Substitutions in a nanobody designed against a Lentisphaera probable ECF sigma factor

Target, a probable ECF sigma factor from Lentisphaera: MNDPFHTRQTLLQRVQNPDDERAWEDFVAYYENFIYMVLRRMCYNHEDHQDLVQEILLKLWEKLKSYDRDKSKFRTWLSTVIRNTFINYLDKKSRRQKREDMISDPSMREMLYAENGTELDVFIHREWEIYARTLAMERIKGHFSGKALEVFDRMLDNKPVAQIAEELELGSSSVYKMGDRVKNRLKEEIKQIRQELEF

Starting nanobody, numbered sequentially along the chain: QVQLVESGGGLVQVGGSLRLSCVVSGSINILLIMGWYRQAPGKRREMVADIGISGDQYYAGSVKGRFTISRDNAKKTSYLQMNNVKPEDTGVYYCRLLSLSDYWGQGTQVTVSS

The predicted pose of the binder on its target:
Amino acid sequence: MNDPFHTRQTLLQRVQNPDDERAWEDFVAYYENFIYMVLRRMCYNHEDHQDLVQEILLKLWEKLKSYDRDKSKFRTWLSTVIRNTFINYLDKKSRRQKREDMISDPSMREMLYAENGTELDVFIHREWEIYARTLAMERIKGHFSGKALEVFDRMLDNKPVAQIAEELELGSSSVYKMGDRVKNRLKEEIKQIRQELEF
Amino acid sequence: QVQLVESGGGLVQVGGSLRLSCVVSGSINILLIMGWYRQAPGKRREMVADIGISGDQYYAGSVKGRFTISRDNAKKTSYLQMNNVKPEDTGVYYCRLLSLSDYWGQGTQVTVSS
Repeated sequence: MNDPFHTRQTLLQRVQNPDDERAWEDFVAYYENFIYMVLRRMCYNHEDHQDLVQEILLKLWEKLKSYDRDKSKFRTWLSTVIRNTFINYLDKKSRRQKREDMISDPSMREMLYAENGTELDVFIHREWEIYARTLAMERIKGHFSGKALEVFDRMLDNKPVAQIAEELELGSSSVYKMGDRVKNRLKEEIKQIRQELEF
Repeated sequence: QVQLVESGGGLVQVGGSLRLSCVVSGSINILLIMGWYRQAPGKRREMVADIGISGDQYYAGSVKGRFTISRDNAKKTSYLQMNNVKPEDTGVYYCRLLSLSDYWGQGTQVTVSS
């Protein structure tokens, strides 16, 4: 099914193209750390996190060629892969160790073992939004002066414009303009990341 | 050619403090989680702490409350502040970028003496 609003290949489309030799490397670059972040929230046993990330990425490598965006959103599909892999890991460990001691907190256990994956999907989505905002901010920093970034940081701290203008020796109009430029560029970058990754 | 260089190790008395630094050079993915691991003689290398790009921190139970990890993304540096050190903290401390490419530093010795 064609998406009439997509004019260029997304990362997922690239990964499904056997001629795109760098697509998997790019996919790992985006998702490896995100998966680590998610696992750190699920499990206090950091010793096994690298093995789990490798297992999740292997399953994604195998399953992405059959991913169908018309059947489910990528976020929901990814959440299922992560959940099933982590639960299988816990089942193997429970035969040798107390698996309840591995889960970071009681609310995470409730999310993992809920009959539907809705709560875990919401959790994964929120973690992805934090990750995407952080990535977007790091990407755009080089496009702005130090004063523009200092303005934006102070606006995030809810400082009055008059105070910001005084502290940075700027006119109030310049404070508004600089803050808006950073904010709008950040929103656009987040939108582009969301489109590229189909999240 | 990514290189990780630890510094700040040395001899410290029980109950004392020490600060380790790890500087990353080369072209790296800024999203990578920065970690500290340690290895006592005859033991496996174990996680001590790690920190994500957004500043979220995780600690081994044995160091929680005593050690603090931080990072400076502009300097590509992570820091491990070790307070109230114990004899079991003795070992070689390695910094790491958590990646399938498996980036490690050369290690810095920390020795806790009574």

All structures and binding effects here were computed rather than measured, and may be mistaken.

Round 1. Y58F in CDR2, with L100W and D102I in CDR3, gave lower predicted affinity than the starting design, which remained the running best. Binder Tyr58 had packed against target Arg40 and His46, binder Leu100 had contacted target Glu32, Gln54 and Leu57, and binder Asp102 had grazed target Gln50. The variant could not be placed reliably, leaving the cause unresolved.

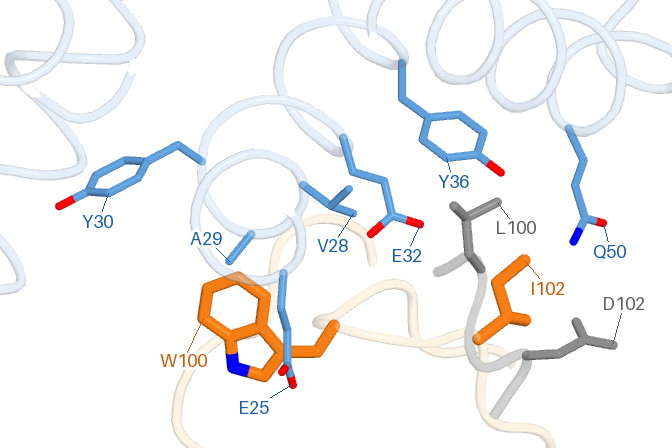
L100W and D102I overlaid on the earlier pose near target Glu32, Tyr36 and Gln50, with old side chains gray, new ones orange and target residues blue. The close-ups each come from a single predicted structure, whose polar contacts are dashed; the discussion ignores those that don't recur across predictions.

Round 2. Q57T and Y58L in CDR2, with L100T in CDR3, raised predicted affinity and became the running best. The nanobody shifted: its Leu58 kept the packing on target Arg40 and exchanged His46 for Tyr44, while its Thr100 hydrogen-bonded through the backbone to target Asn33. Binder Thr57 made no lasting contact, and binder Leu32 took over target Tyr131 from neighbouring Leu31. Smaller side chains may have allowed this reseating, although their contributions were not separated.

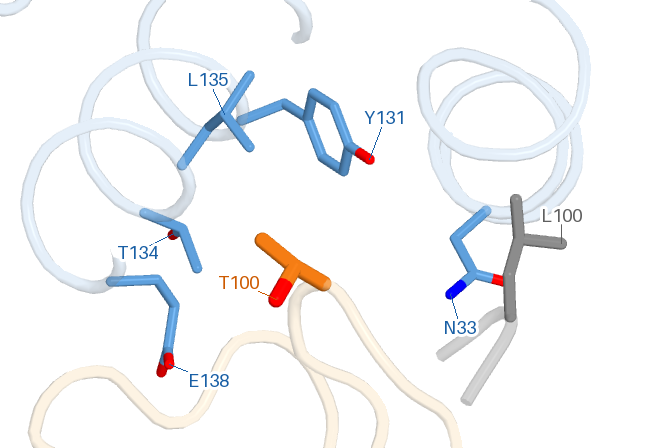
L100T near target Asn33, Thr134 and Leu135, with the old binder overlaid on the new pose.

Round 3. With I30Y in CDR1 and G52A in CDR2, predicted affinity was much higher, and both were carried forward. Binder Ile30 had only brushed target Thr134, whereas Tyr30 packed against target Arg133, Thr134, Met137, Phe152 and Leu156. Binder Asn29 and Asn73 gained hydrogen bonds to target Asp153 and Asp157, respectively. Ala52, like the glycine before it, scarcely reached target Arg40. The contacts suggested that the aromatic ring drove the gain by covering a largely hydrophobic patch, but it was not introduced alone.

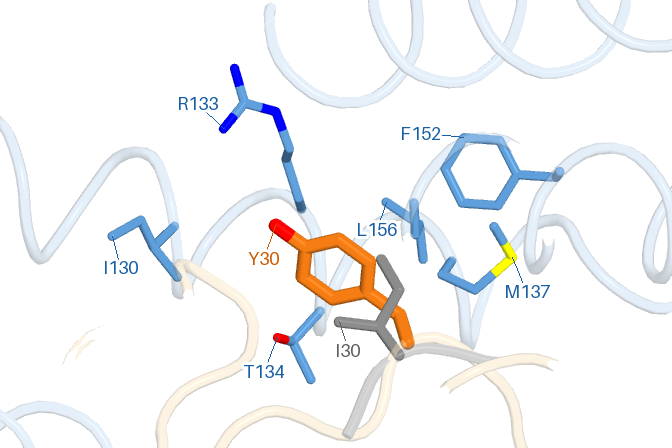
I30Y among target Arg133, Thr134, Met137, Phe152 and Leu156.

Round 4. I53V and L58D in CDR2, with L98Y in CDR3, lowered predicted affinity sharply and were discarded. Binder Ile53 had lain at the edge of target Ile130 and Leu156, binder Leu58 against target Arg40, and binder Leu98 against target Asn33 and Tyr36. No dependable pose emerged, so any benefit of placing aspartate near that arginine could not be judged.

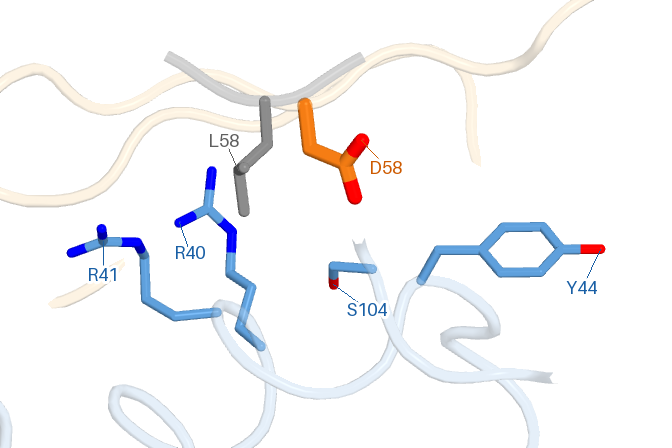
L58D near target Arg40, Arg41 and Tyr44.

Round 5. L58Y alone restored the original CDR2 tyrosine and gave lower predicted affinity, so leucine stayed. Binder Leu58 had packed on target Arg40, but Tyr58 met target Ser104 instead. The larger, rigid ring apparently fitted less well against the arginine in this pose.

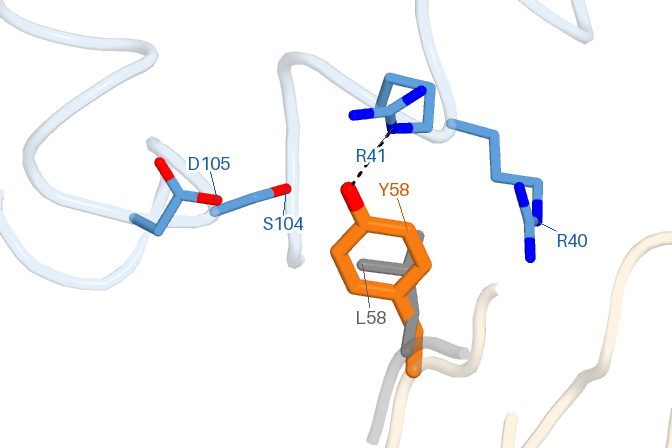
L58Y near target Arg40, Arg41 and Ser104.

Round 6. I33E in CDR1 left predicted affinity far below that of the running best and was dropped. Binder Ile33 had packed against target Met37 and Arg40, and the glutamate variant had no reliable placement. Despite the nearby positive charge, this site probably needed a nonpolar group against the methionine and the arginine's hydrocarbon stem.

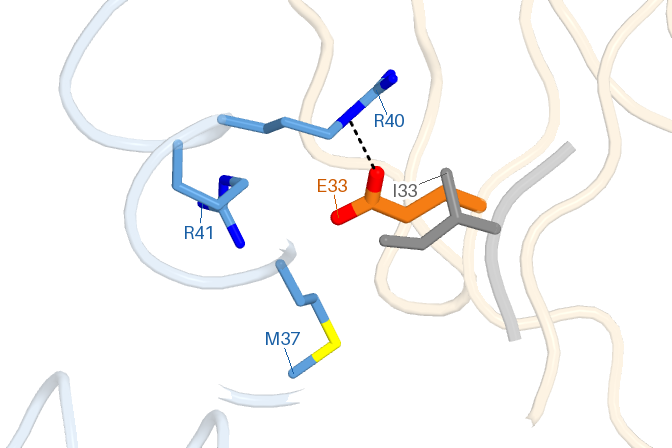
I33E beside target Met37, Arg40 and Arg41.

Round 7. For N29P, Y30V and L32S, all in CDR1, predicted affinity was much lower, and none was kept. The pose shifted and all three positions lost steady contact. Gone were the hydrogen bond from binder Asn29 to target Asp153, the broad packing of binder Tyr30, and that of binder Leu32 on target Met37, Ile130, Tyr131 and Thr134. New packing of binder Leu31 on target Thr134 seemed poor compensation.

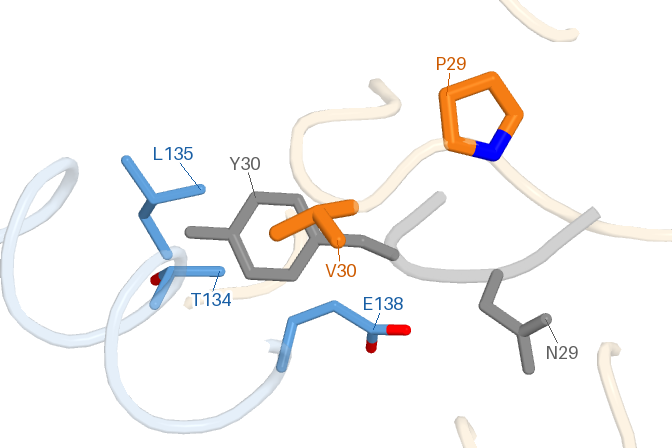
Y30V and N29P near target Thr134, Leu135 and Glu138, with the old binder overlaid on the new pose.

Round 8. I28L in CDR1, D56I in CDR2 and S101G in CDR3 together produced far lower predicted affinity and were rejected. Binder positions 28 and 101 were marginal contacts before and after. Binder Asp56, however, had formed salt bridges with target Arg40 and Arg41, which uncharged Ile56 hardly reached. Lost charge pairing was the likeliest explanation, although CDR1 contacts also diminished and D56I was not tested alone.

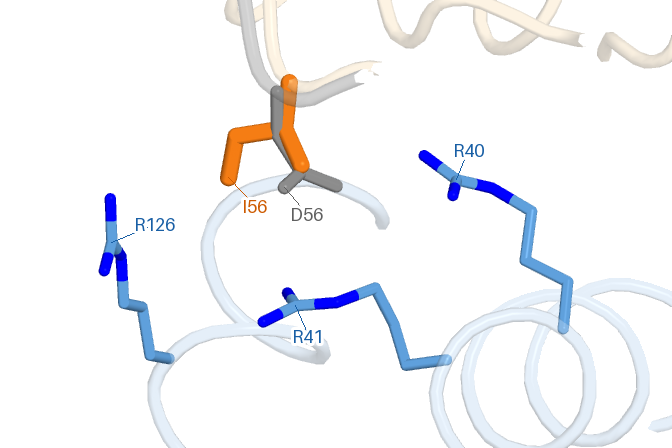
D56I near target Arg40 and Arg41.

Round 9. When D50E in CDR2 was combined with R96Q in CDR3, predicted affinity fell steeply and the running best was unchanged. Binder Asp50 had formed a salt bridge with target Arg40, and binder Arg96 had packed on and hydrogen-bonded to target Tyr36. Glutamate kept the charge but added length, while glutamine was shorter than arginine and neutral. Without a credible pose, neither could be singled out.

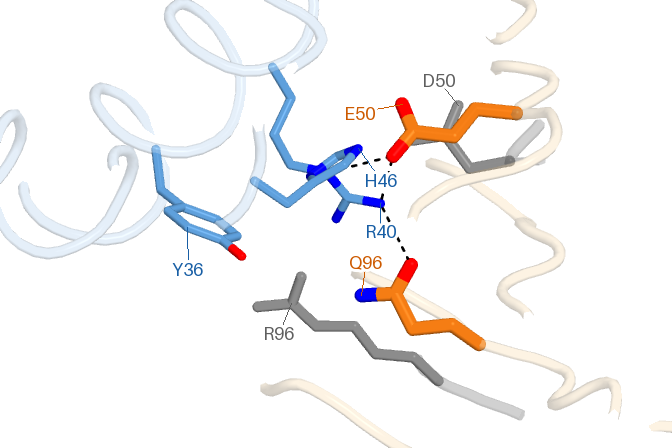
D50E and R96Q near target Tyr36, Arg40 and His46.

Round 10. Y30V alone in CDR1 made predicted affinity much lower and was not retained. Binder Val30 packed on target Thr134 and Glu138 but lacked the tyrosine's reach to Met137, Phe152 and Leu156. Binder Asn29 also lost its hydrogen bond to target Asp153. A small hydrophobic side chain appeared insufficient for this patch.

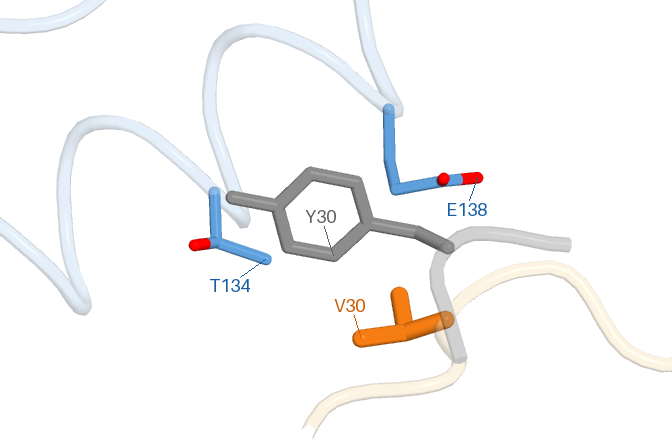
Y30V near target Thr134 and Glu138, with the old binder overlaid on the new pose.

Round 11. Y30Q, at the same CDR1 position, also brought a large drop in predicted affinity, so tyrosine stayed. Binder Gln30 retained only the packing on target Thr134, and binder Asn73 lost its packing on target Leu156. Length and hydrogen-bonding capacity apparently could not replace a broad aromatic face.

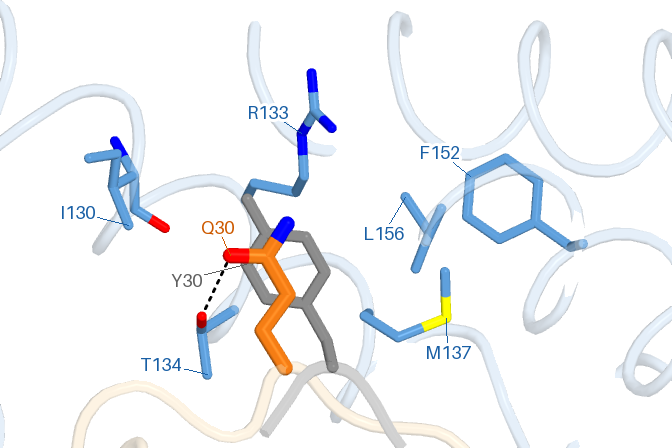
Y30Q near target Thr134, Met137, Phe152 and Leu156.

Round 12. Combining Y30V, L32H and I33P in CDR1 yielded far lower predicted affinity, and the set was discarded. These binder positions had covered the target's Met37, Arg40 and the helix around Thr134, but the variant's placement was uncertain. Y30V had been costly by itself, so the effects of the more polar histidine and backbone-constraining proline remained unknown.

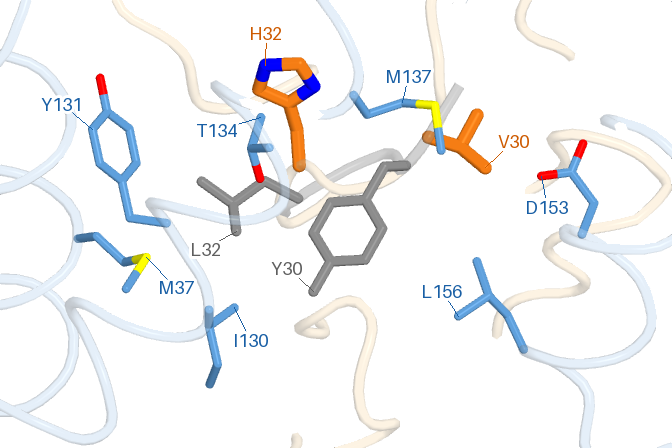
Y30V and L32H overlaid on the earlier pose near target Met37, Tyr131, Thr134 and Met137.

Round 13. After Y30K in CDR1 and A52F in CDR2, predicted affinity was much lower, and neither was adopted. No trustworthy pose was obtained. Lysine put a charge where binder Tyr30 had covered target Met137, Phe152 and Leu156, while phenylalanine added bulk where binder Ala52 had just reached target Arg40. Either could have been disruptive.

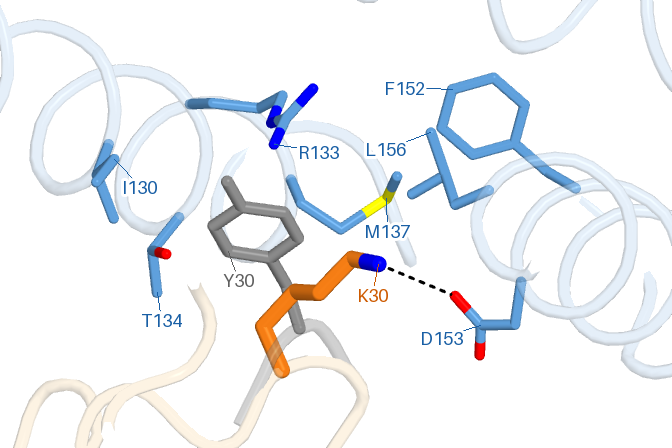
Y30K near target Arg133, Met137, Phe152 and Leu156.

Round 14. S54R in CDR2 and S99P in CDR3 reduced predicted affinity greatly and were set aside. Binder Ser54 had grazed target Ile130, whereas Arg54 found no steady partner. Binder Pro99 kept the serine's backbone hydrogen bond to target Asn33 and added packing there. The pose shifted, however, and hydrogen bonds to target Tyr36, Lys141 and Asp153 disappeared, plausibly outweighing that local gain.

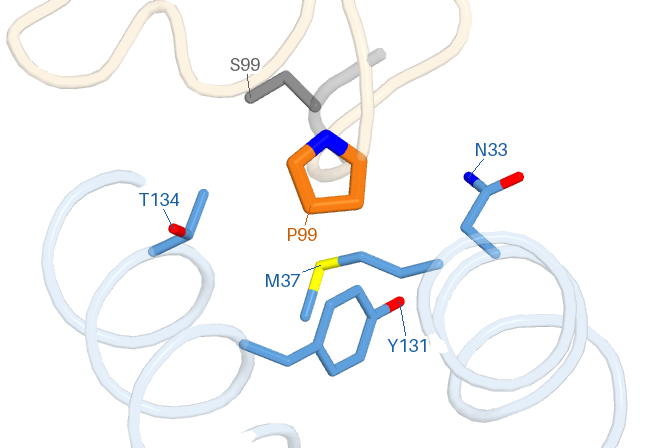
S99P near target Asn33, Met37 and Tyr131.

Round 15. With T100Y alone in CDR3, predicted affinity was far lower, and threonine was retained. Binder Tyr100 preserved the backbone hydrogen bond to target Asn33 and the packing on Leu135, but lost the threonine's packing on Thr134 and Glu138. Distant contacts with target Arg41, Asp153 and Leu156 were also lost, suggesting that the ring was too bulky for close seating.

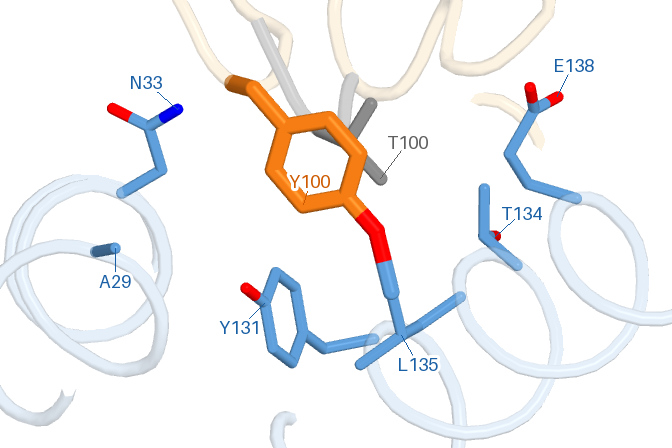
T100Y near target Asn33, Thr134, Leu135 and Glu138.

Round 16. L98G in CDR3 gave higher predicted affinity and became the running best. Binder Leu98 had packed on target Asn33 and Tyr36, whereas Gly98 only skimmed Tyr36. The pose shifted, with binder Ile28 replacing Ser27 in a backbone hydrogen bond to target Lys141. Binder Asn29 left target Met137 and Asp153 for Glu138, to which binder Tyr30 gained a backbone hydrogen bond. The local loss of packing could not explain the gain; extra room or loop flexibility may have permitted a better overall fit.

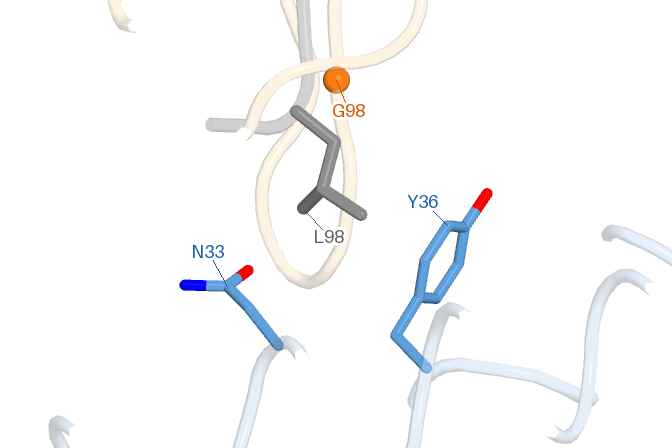
L98G beside target Asn33 and Tyr36.

Round 17. L58Y in CDR2, now on the Gly98 background, led to much lower predicted affinity and was rejected. Binder Leu58 had packed on target Arg40 and Arg41, and the tyrosine variant could not be positioned with confidence. As in round 5, the smaller aliphatic side chain seemed better suited to this site.

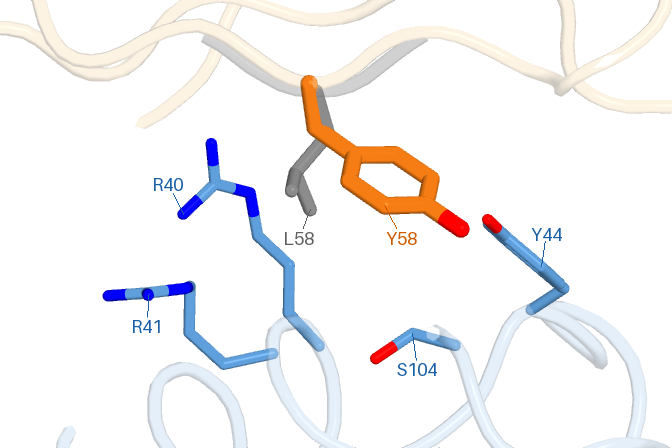
L58Y overlaid on the earlier pose near target Arg40, Arg41 and Tyr44.

The best design overall came from round 16 and carried I30Y, G52A, Q57T, Y58L, L98G and L100T. Its predicted affinity was much higher than that of the starting nanobody, and its interface was modelled with confidence.

Final sequence: QVQLVESGGGLVQVGGSLRLSCVVSGSINYLLIMGWYRQAPGKRREMVADIAISGDTLYAGSVKGRFTISRDNAKKTSYLQMNNVKPEDTGVYYCRLGSTSDYWGQGTQVTVSS

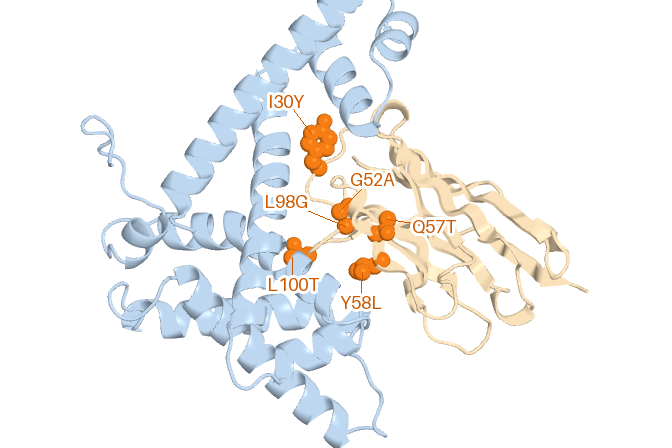
The final complex, with the target pale blue, the binder pale orange and side chains differing from the start as orange spheres.

The predictions favored a large aromatic side chain at binder position 30, where tyrosine finally packed on target Met137, Glu138 and Lys141 and hydrogen-bonded to Asp153. Binder Leu31 and Ile53 added hydrophobic cover around target Tyr131, Leu135 and Leu156. Around target Arg40, they favored nonpolar packing from binder Ile33 and Leu58 alongside salt bridges from binder Asp50 and Asp56, although those acids were only replaced in combination with other substitutions. In CDR3 they favored small residues, with Gly98 and Thr100 in a loop that hydrogen-bonded to target Asn33, Tyr36 and Gln50. The clearest things to avoid, each lowering predicted affinity on its own, were valine or glutamine at binder position 30, glutamate at 33, and tyrosine at 58 or 100.